# Mutating a minibinder against D-alanine--D-alanine ligase

D-alanine--D-alanine ligase is a bacterial enzyme that makes a dipeptide needed for the cell wall. The site considered here comprised a helix, nearby loops and part of a strand. No binding measurements entered this account; every structure and outcome was predicted.

Target sequence: MDFPVIVKPCCGDSSVGVCIAHNQQEYKAALMEAFSYENQVVVEQFITGREFSVAVVDGKAYPVVEIAPLEGFYDYKNKYSAGSCVETCPADLSASLTKEMQMYAEKGYEALNLQAYARLDFLMEEDGSMYCLEANTLPGMTPTSLIPQEARVIGMNYPQLCEKLIEVSLKKYQ

Starting binder, 72 residues: MSRRERLSEIAKRLASRLSPESLSELLQFLGGPEPDREDFERFLREVFARIDEEGDEEVSADIRRFFEELRR

Backbone model:
Amino acid sequence: MDFPVIVKPCCGDSSVGVCIAHNQQEYKAALMEAFSYENQVVVEQFITGREFSVAVVDGKAYPVVEIAPLEGFYDYKNKYSAGSCVETCPADLSASLTKEMQMYAEKGYEALNLQAYARLDFLMEEDGSMYCLEANTLPGMTPTSLIPQEARVIGMNYPQLCEKLIEVSLKKYQ
Amino acid sequence: MSRRERLSEIAKRLASRLSPESLSELLQFLGGPEPDREDFERFLREVFARIDEEGDEEVSADIRRFFEELRR
Repeated sequence: MDFPVIVKPCCGDSSVGVCIAHNQQEYKAALMEAFSYENQVVVEQFITGREFSVAVVDGKAYPVVEIAPLEGFYDYKNKYSAGSCVETCPADLSASLTKEMQMYAEKGYEALNLQAYARLDFLMEEDGSMYCLEANTLPGMTPTSLIPQEARVIGMNYPQLCEKLIEVSLKKYQ
Repeated sequence: MSRRERLSEIAKRLASRLSPESLSELLQFLGGPEPDREDFERFLREVFARIDEEGDEEVSADIRRFFEELRR
């Protein structure tokens, strides 16, 4: 079994009886705790990667955003709260990791034959391995959404970004 | 002036005048799959009616022109 794992009562949708186990000894204790609540227990791989989002606008990657959970532990309110994450732009990455992720975003955009703009979401493991999780061609576009945050890092305010996005979207109407 | 250039000129005025909500709806329409004619005309009537209710005749005129250019 590859650690860490999350151990929780099967029917619980709160943090009661939920443990993260980093080794076999903790795993045994976590099972005893979860079984004290219910007859069935779920064991899941604990996700240890960092999550990121990269806008690609007209084939060009924007600054990288990191999306991280508050405090680093799971609880009931975080599970159901829209404000349970911290969004950091630019992400706290080395210049080389940033350029690498942006390159993957541009290649993903091209390989999927996307047009106009898209949001590409990434997971990076501790060793720097990067995985594109999805591409969203209709991302949220309120002033506090991810792409507007990325645009502000490169000096574009919200109206300037929207003008750009309209312009690139109009390319298909020639 | 090309159709795209006319659309871009109108879009610049709209980007400075529309609420964030209306801009988001416009962007979602432009970024969605290529609509068929019936879906396109239904979308135009619904979006146009909502924006026209805001009472800004200059914005309403620009929206009408924008969608008329899209249909050409």

Each trial mutated the binder and was compared with the working design, the best so far.

## Trial 1: R4M

Binder R4, in helix 1, lay against target Q174. With R4M, predicted binding improved greatly, and this became the working design. M4 kept the same partner, so the contacts left the gain unexplained, although an uncharged side chain may have been easier to shield from water.

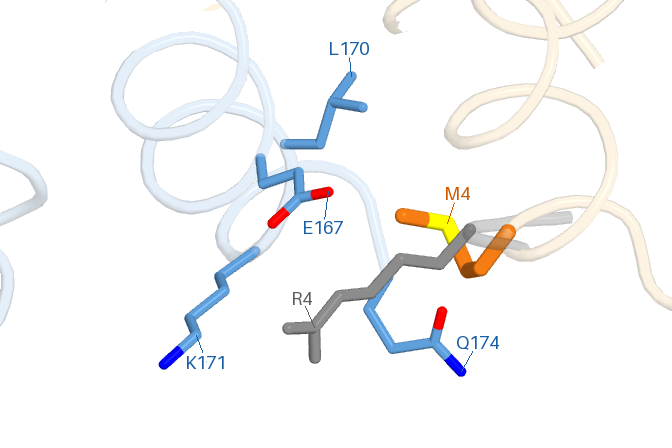
R4M near target L170 and Q174, with the old side chain gray, the new one orange and target residues blue. Only one of the repeated predictions is pictured each time, with dashes for its possible hydrogen bonds; only those that persist from model to model count as bonds in the text.

## Trial 2: Q28H+E34L

Binder Q28, in helix 2, grazed target L138, while loop residue E34 brushed target K172 and Y173. The computed effect on affinity was beneficial, and both mutations were carried forward. H28 rested on L138 and hydrogen-bonded to the target's P139 backbone, while L34 settled against K172 and Y173. Either the polar bond or the nonpolar packing could have been responsible.

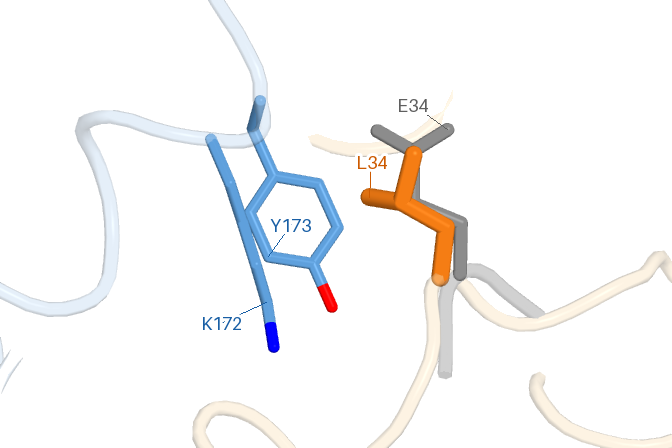
E34L beside target K172 and Y173.

## Trial 3: G31A+F40L

Binder G31, in helix 2, made a backbone hydrogen bond to target K172; F40, in helix 3, had no persistent target contact. Calculations indicated that the pair was roughly neutral toward complex formation, and it was not kept. A31 traded the bond for contact with target Y117, while L40 stayed off the interface.

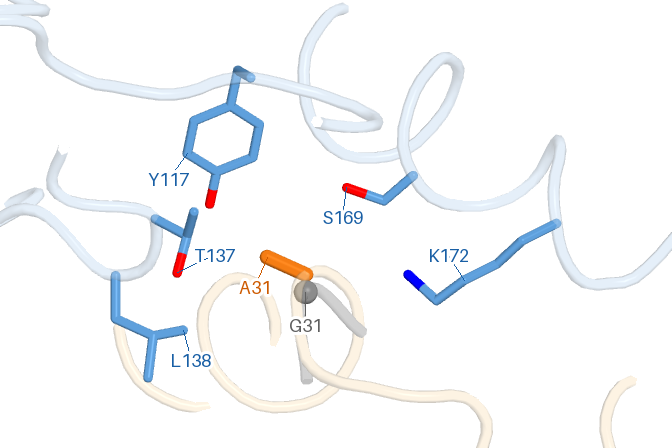
G31A near target Y117 and K172.

## Trial 4: P20A+L27V+L30F+F66T

In binder helix 2, P20 met target P143 and Y158, L27 met M141, C162, L165 and I166, and L30 met I166, K172 and Y173. Binder F66, in helix 4, touched target I166 and L170.

This combination seemed to diminish modelled affinity sharply and was dropped. V27 and F30 remained engaged, but A20 lost a backbone hydrogen bond to Y158 and T66 left the interface. Losing phenylalanine's nonpolar surface plausibly contributed, though no mutation was isolated.

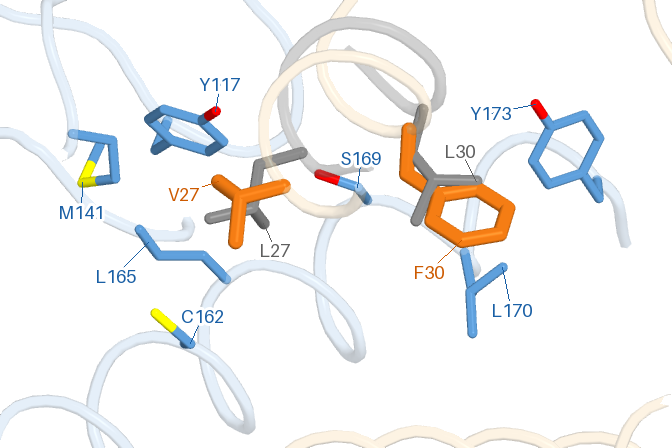
L27V+L30F among target Y117, M141, L165, L170 and Y173.

## Trial 5: K12N+S24M+F29V+F66W

Binder K12 contacted target E163, S24 contacted M141, F29 skimmed Y173, and F66 touched I166 and L170. In this variant, the binder's predicted hold was far weaker, and the working design stood. No reliable bound arrangement emerged, so contacts could not identify the cause.

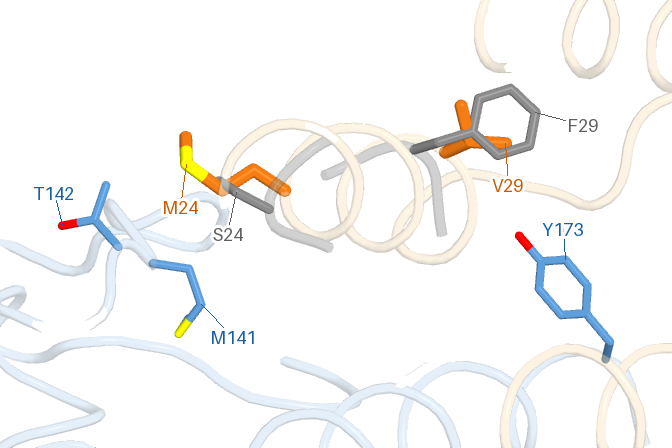
S24M+F29V near target M141, T142 and Y173.

## Trial 6: G31A

Here binder G31, with its backbone bond to target K172, was mutated alone. The binder bearing G31A was expected to engage about as tightly as the working design, which remained in place. A31 reached target Y117 and this time retained the bond. There appeared to be room for a methyl group, but little reward.

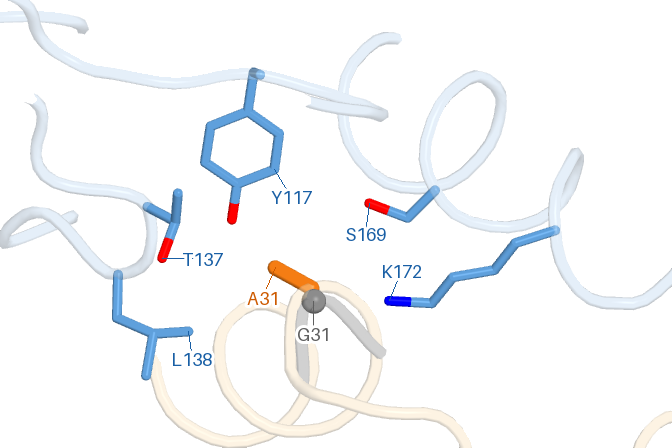
G31A amid target Y117, L138 and K172.

## Trial 7: L23R

Binder L23, in helix 2, sat against target C162. With L23R, predicted binding weakened greatly, and the mutation was discarded. The binder could not be placed with confidence. Arginine probably brought a charge into a nonpolar patch that could not compensate for its lost hydration.

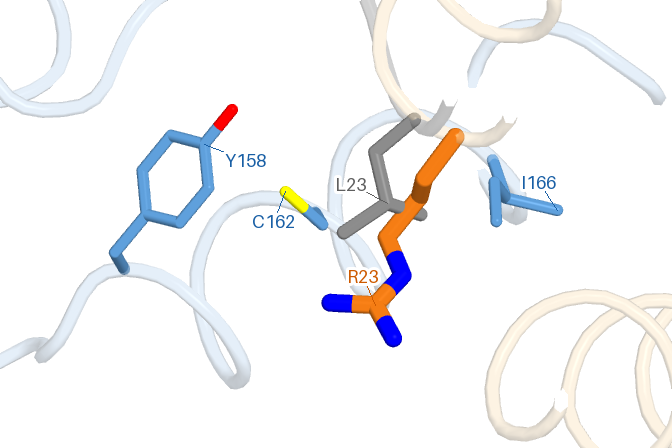
L23R near target Y158, C162 and I166.

## Trial 8: L27F

Binder L27 nestled among target M141, C162, L165 and I166. The computed effect of L27F on affinity was detrimental, so leucine stayed. F27 had the same neighbors, but binder H28 lost its bond to the target's P139 backbone. The bulkier ring may have nudged helix 2 out of position.

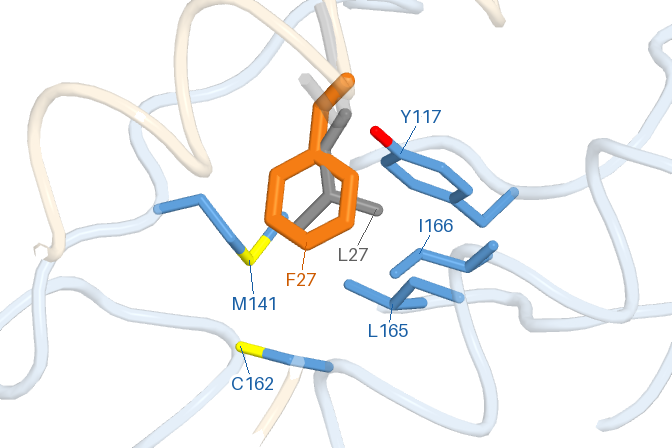
L27F among target M141, C162, L165 and I166.

## Trial 9: F29V

Binder F29, in helix 2, only skimmed target Y173. Calculations indicated that F29V strongly disfavored complex formation, and it was rejected. V29 made no lasting target contact, and binder S8, A15 and L30 lost interactions with target E167, E163 and Y173, respectively. These scattered losses suggested that F29 supported the binder's own shape. This mutation might also have accounted for trial 5.

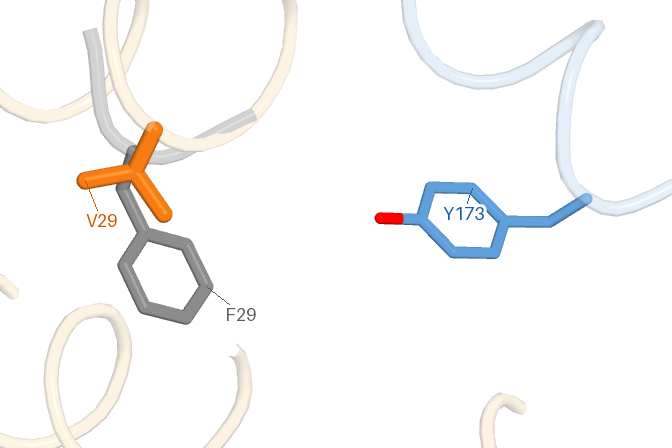
F29V beside target Y173.

## Trial 10: A15S+L23M+S24Q+G31A

Binder A15, in helix 1, touched target C162 and E163. In helix 2, L23 met target C162, S24 met M141, and G31 bonded to K172.

Together, these mutations seemed to enhance predicted affinity, and all entered the working design. S15 contacted P159 and E163, M23 spanned C162 and I166, Q24 hydrogen-bonded to the M141 backbone, and A31 touched Y117. Methionine's flexible nonpolar chain and glutamine's longer reach were plausible contributors. G31A had been neutral alone, but the others were not separated.

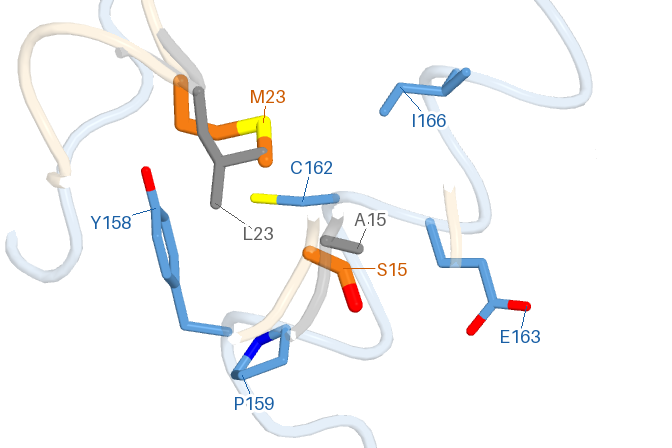
A15S+L23M near target P159, C162, E163 and I166.

## Trial 11: L7R

Binder L7, in helix 1, leaned on target L170. In the L7R variant, the modelled hold was much weaker, so leucine was retained. R7 still reached L170, but binder R3 lost its bond to target Y173, and M4 lost contact with Y173 and Q174. Accommodating a charge beside leucine may have displaced the start of the helix.

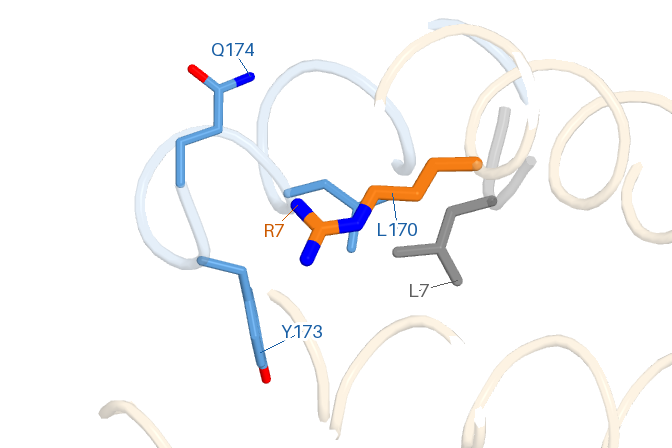
L7R near target L170, Y173 and Q174.

## Trial 12: F29L+A31L+P35A+L70P

Binder A31 touched target Y117. Binder F29 grazed target Y173, while P35, in a loop, and L70, in helix 4, rested against it.

The binder bearing these mutations was predicted to engage far less tightly than the working design and was set aside. L31 added target L138, but L29, A35 and P70 all lost Y173. Uncovering that ring, or disturbing helix 4 with proline, could have outweighed the addition.

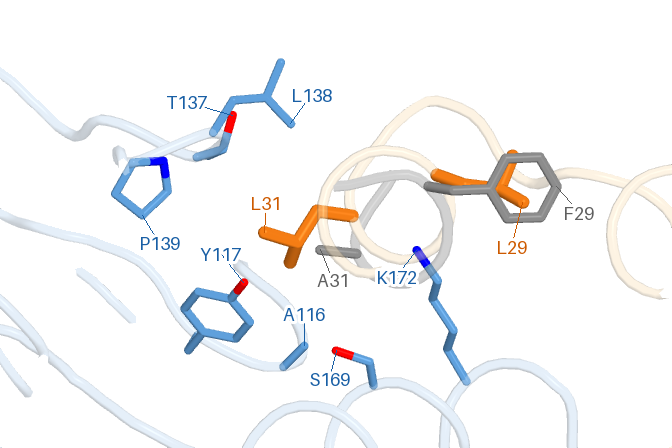
F29L+A31L near target Y117, L138 and K172.

## Trial 13: S15M+L26V+H28S+P35I

Binder S15 met target P159 and E163, L26 brushed I166, H28 engaged L138 and the P139 backbone, and P35 met Y173. With these mutations, computed binding weakened markedly, and none was kept. M15 shifted to I166, V26 lost contact, and S28 and I35 only grazed their partners. Losing the P139 bond and loosening the packing probably both mattered.

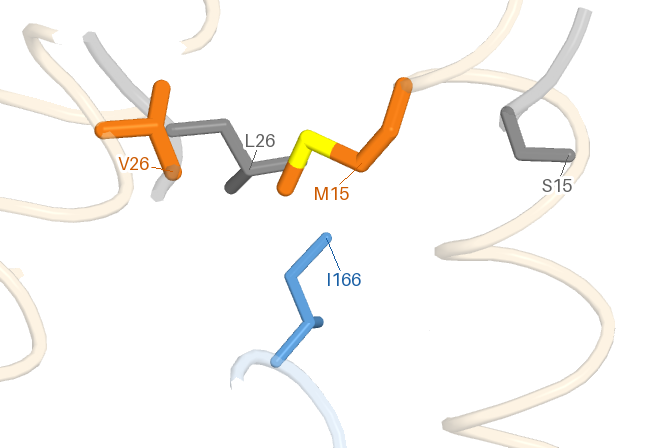
S15M+L26V near target I166, with the old binder superimposed on the new pose.

## Trial 14: R3P

Binder R3, in helix 1, hydrogen-bonded to the backbone of target Y173. The expected effect of R3P on affinity was strongly detrimental, so arginine stayed. P3 had no stable target contact, and binder M4, L7 and S15 lost target Q174, L170 and P159, respectively. Proline cannot donate a hydrogen bond, so the helix likely lost an anchor.

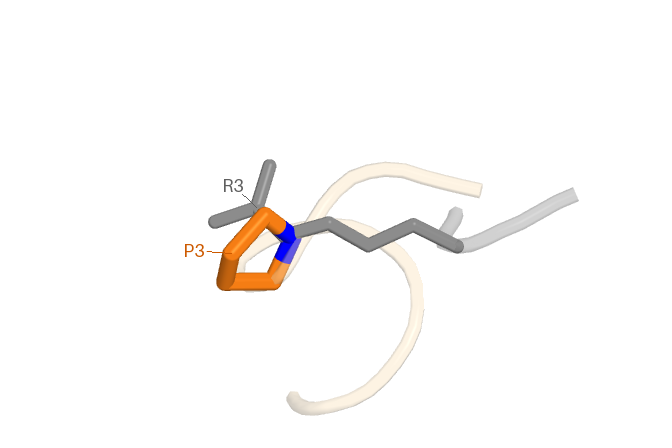
R3P, with the old binder superimposed on the new pose and no target residue near enough to draw.

## Trial 15: M4I+S16H+L30I+P35L

Binder M4 touched target Y173 and Q174, S16 skimmed P159, L30 met I166, K172 and Y173, and P35 also met Y173. Calculations indicated that this set strongly disfavored complex formation, leaving the working design unchanged. H16 pressed against P159, but I4, I30 and L35 all lacked contact with Y173. Exposing that tyrosine was a likely cost, although individual effects remained unknown.

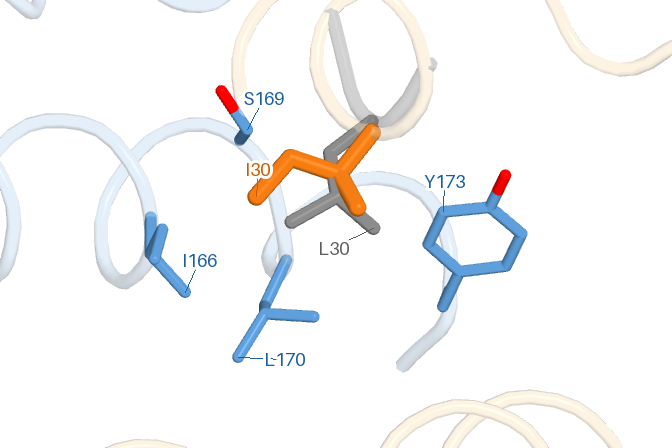
L30I near target I166, S169, L170 and Y173.

## The final design

The best design came from trial 10 and carried R4M+A15S+L23M+S24Q+Q28H+G31A+E34L. It was predicted to bind far better than the start, with a confidently modelled interface.

Final sequence: MSRMERLSEIAKRLSSRLSPESMQELLHFLAGPLPDREDFERFLREVFARIDEEGDEEVSADIRRFFEELRR

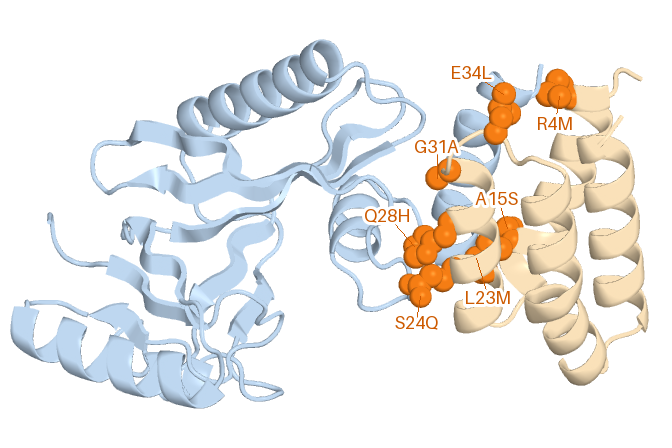
The final complex, with the target pale blue, the binder pale orange and mutated side chains as orange spheres.

## What this target wanted from a binder

The predictions favored nonpolar coverage of the target helix: binder L7 on L170, M23 on C162 and I166, and L27 among M141, L165 and I166. Binder L30 and F66 also covered target I166, while M4, L30, L34, P35 and L70 surrounded target Y173. Around this core, favored designs had polar side chains reaching the target backbone: R3 to Y173, Q24 to M141 and H28 to P139. Glycine and alanine served similarly at binder position 31.

The predictions disfavored arginine at binder positions 7 and 23, phenylalanine at 27, proline at 3, and combinations that uncovered target Y173. They also favored keeping binder F29, which mattered despite scarcely reaching the target.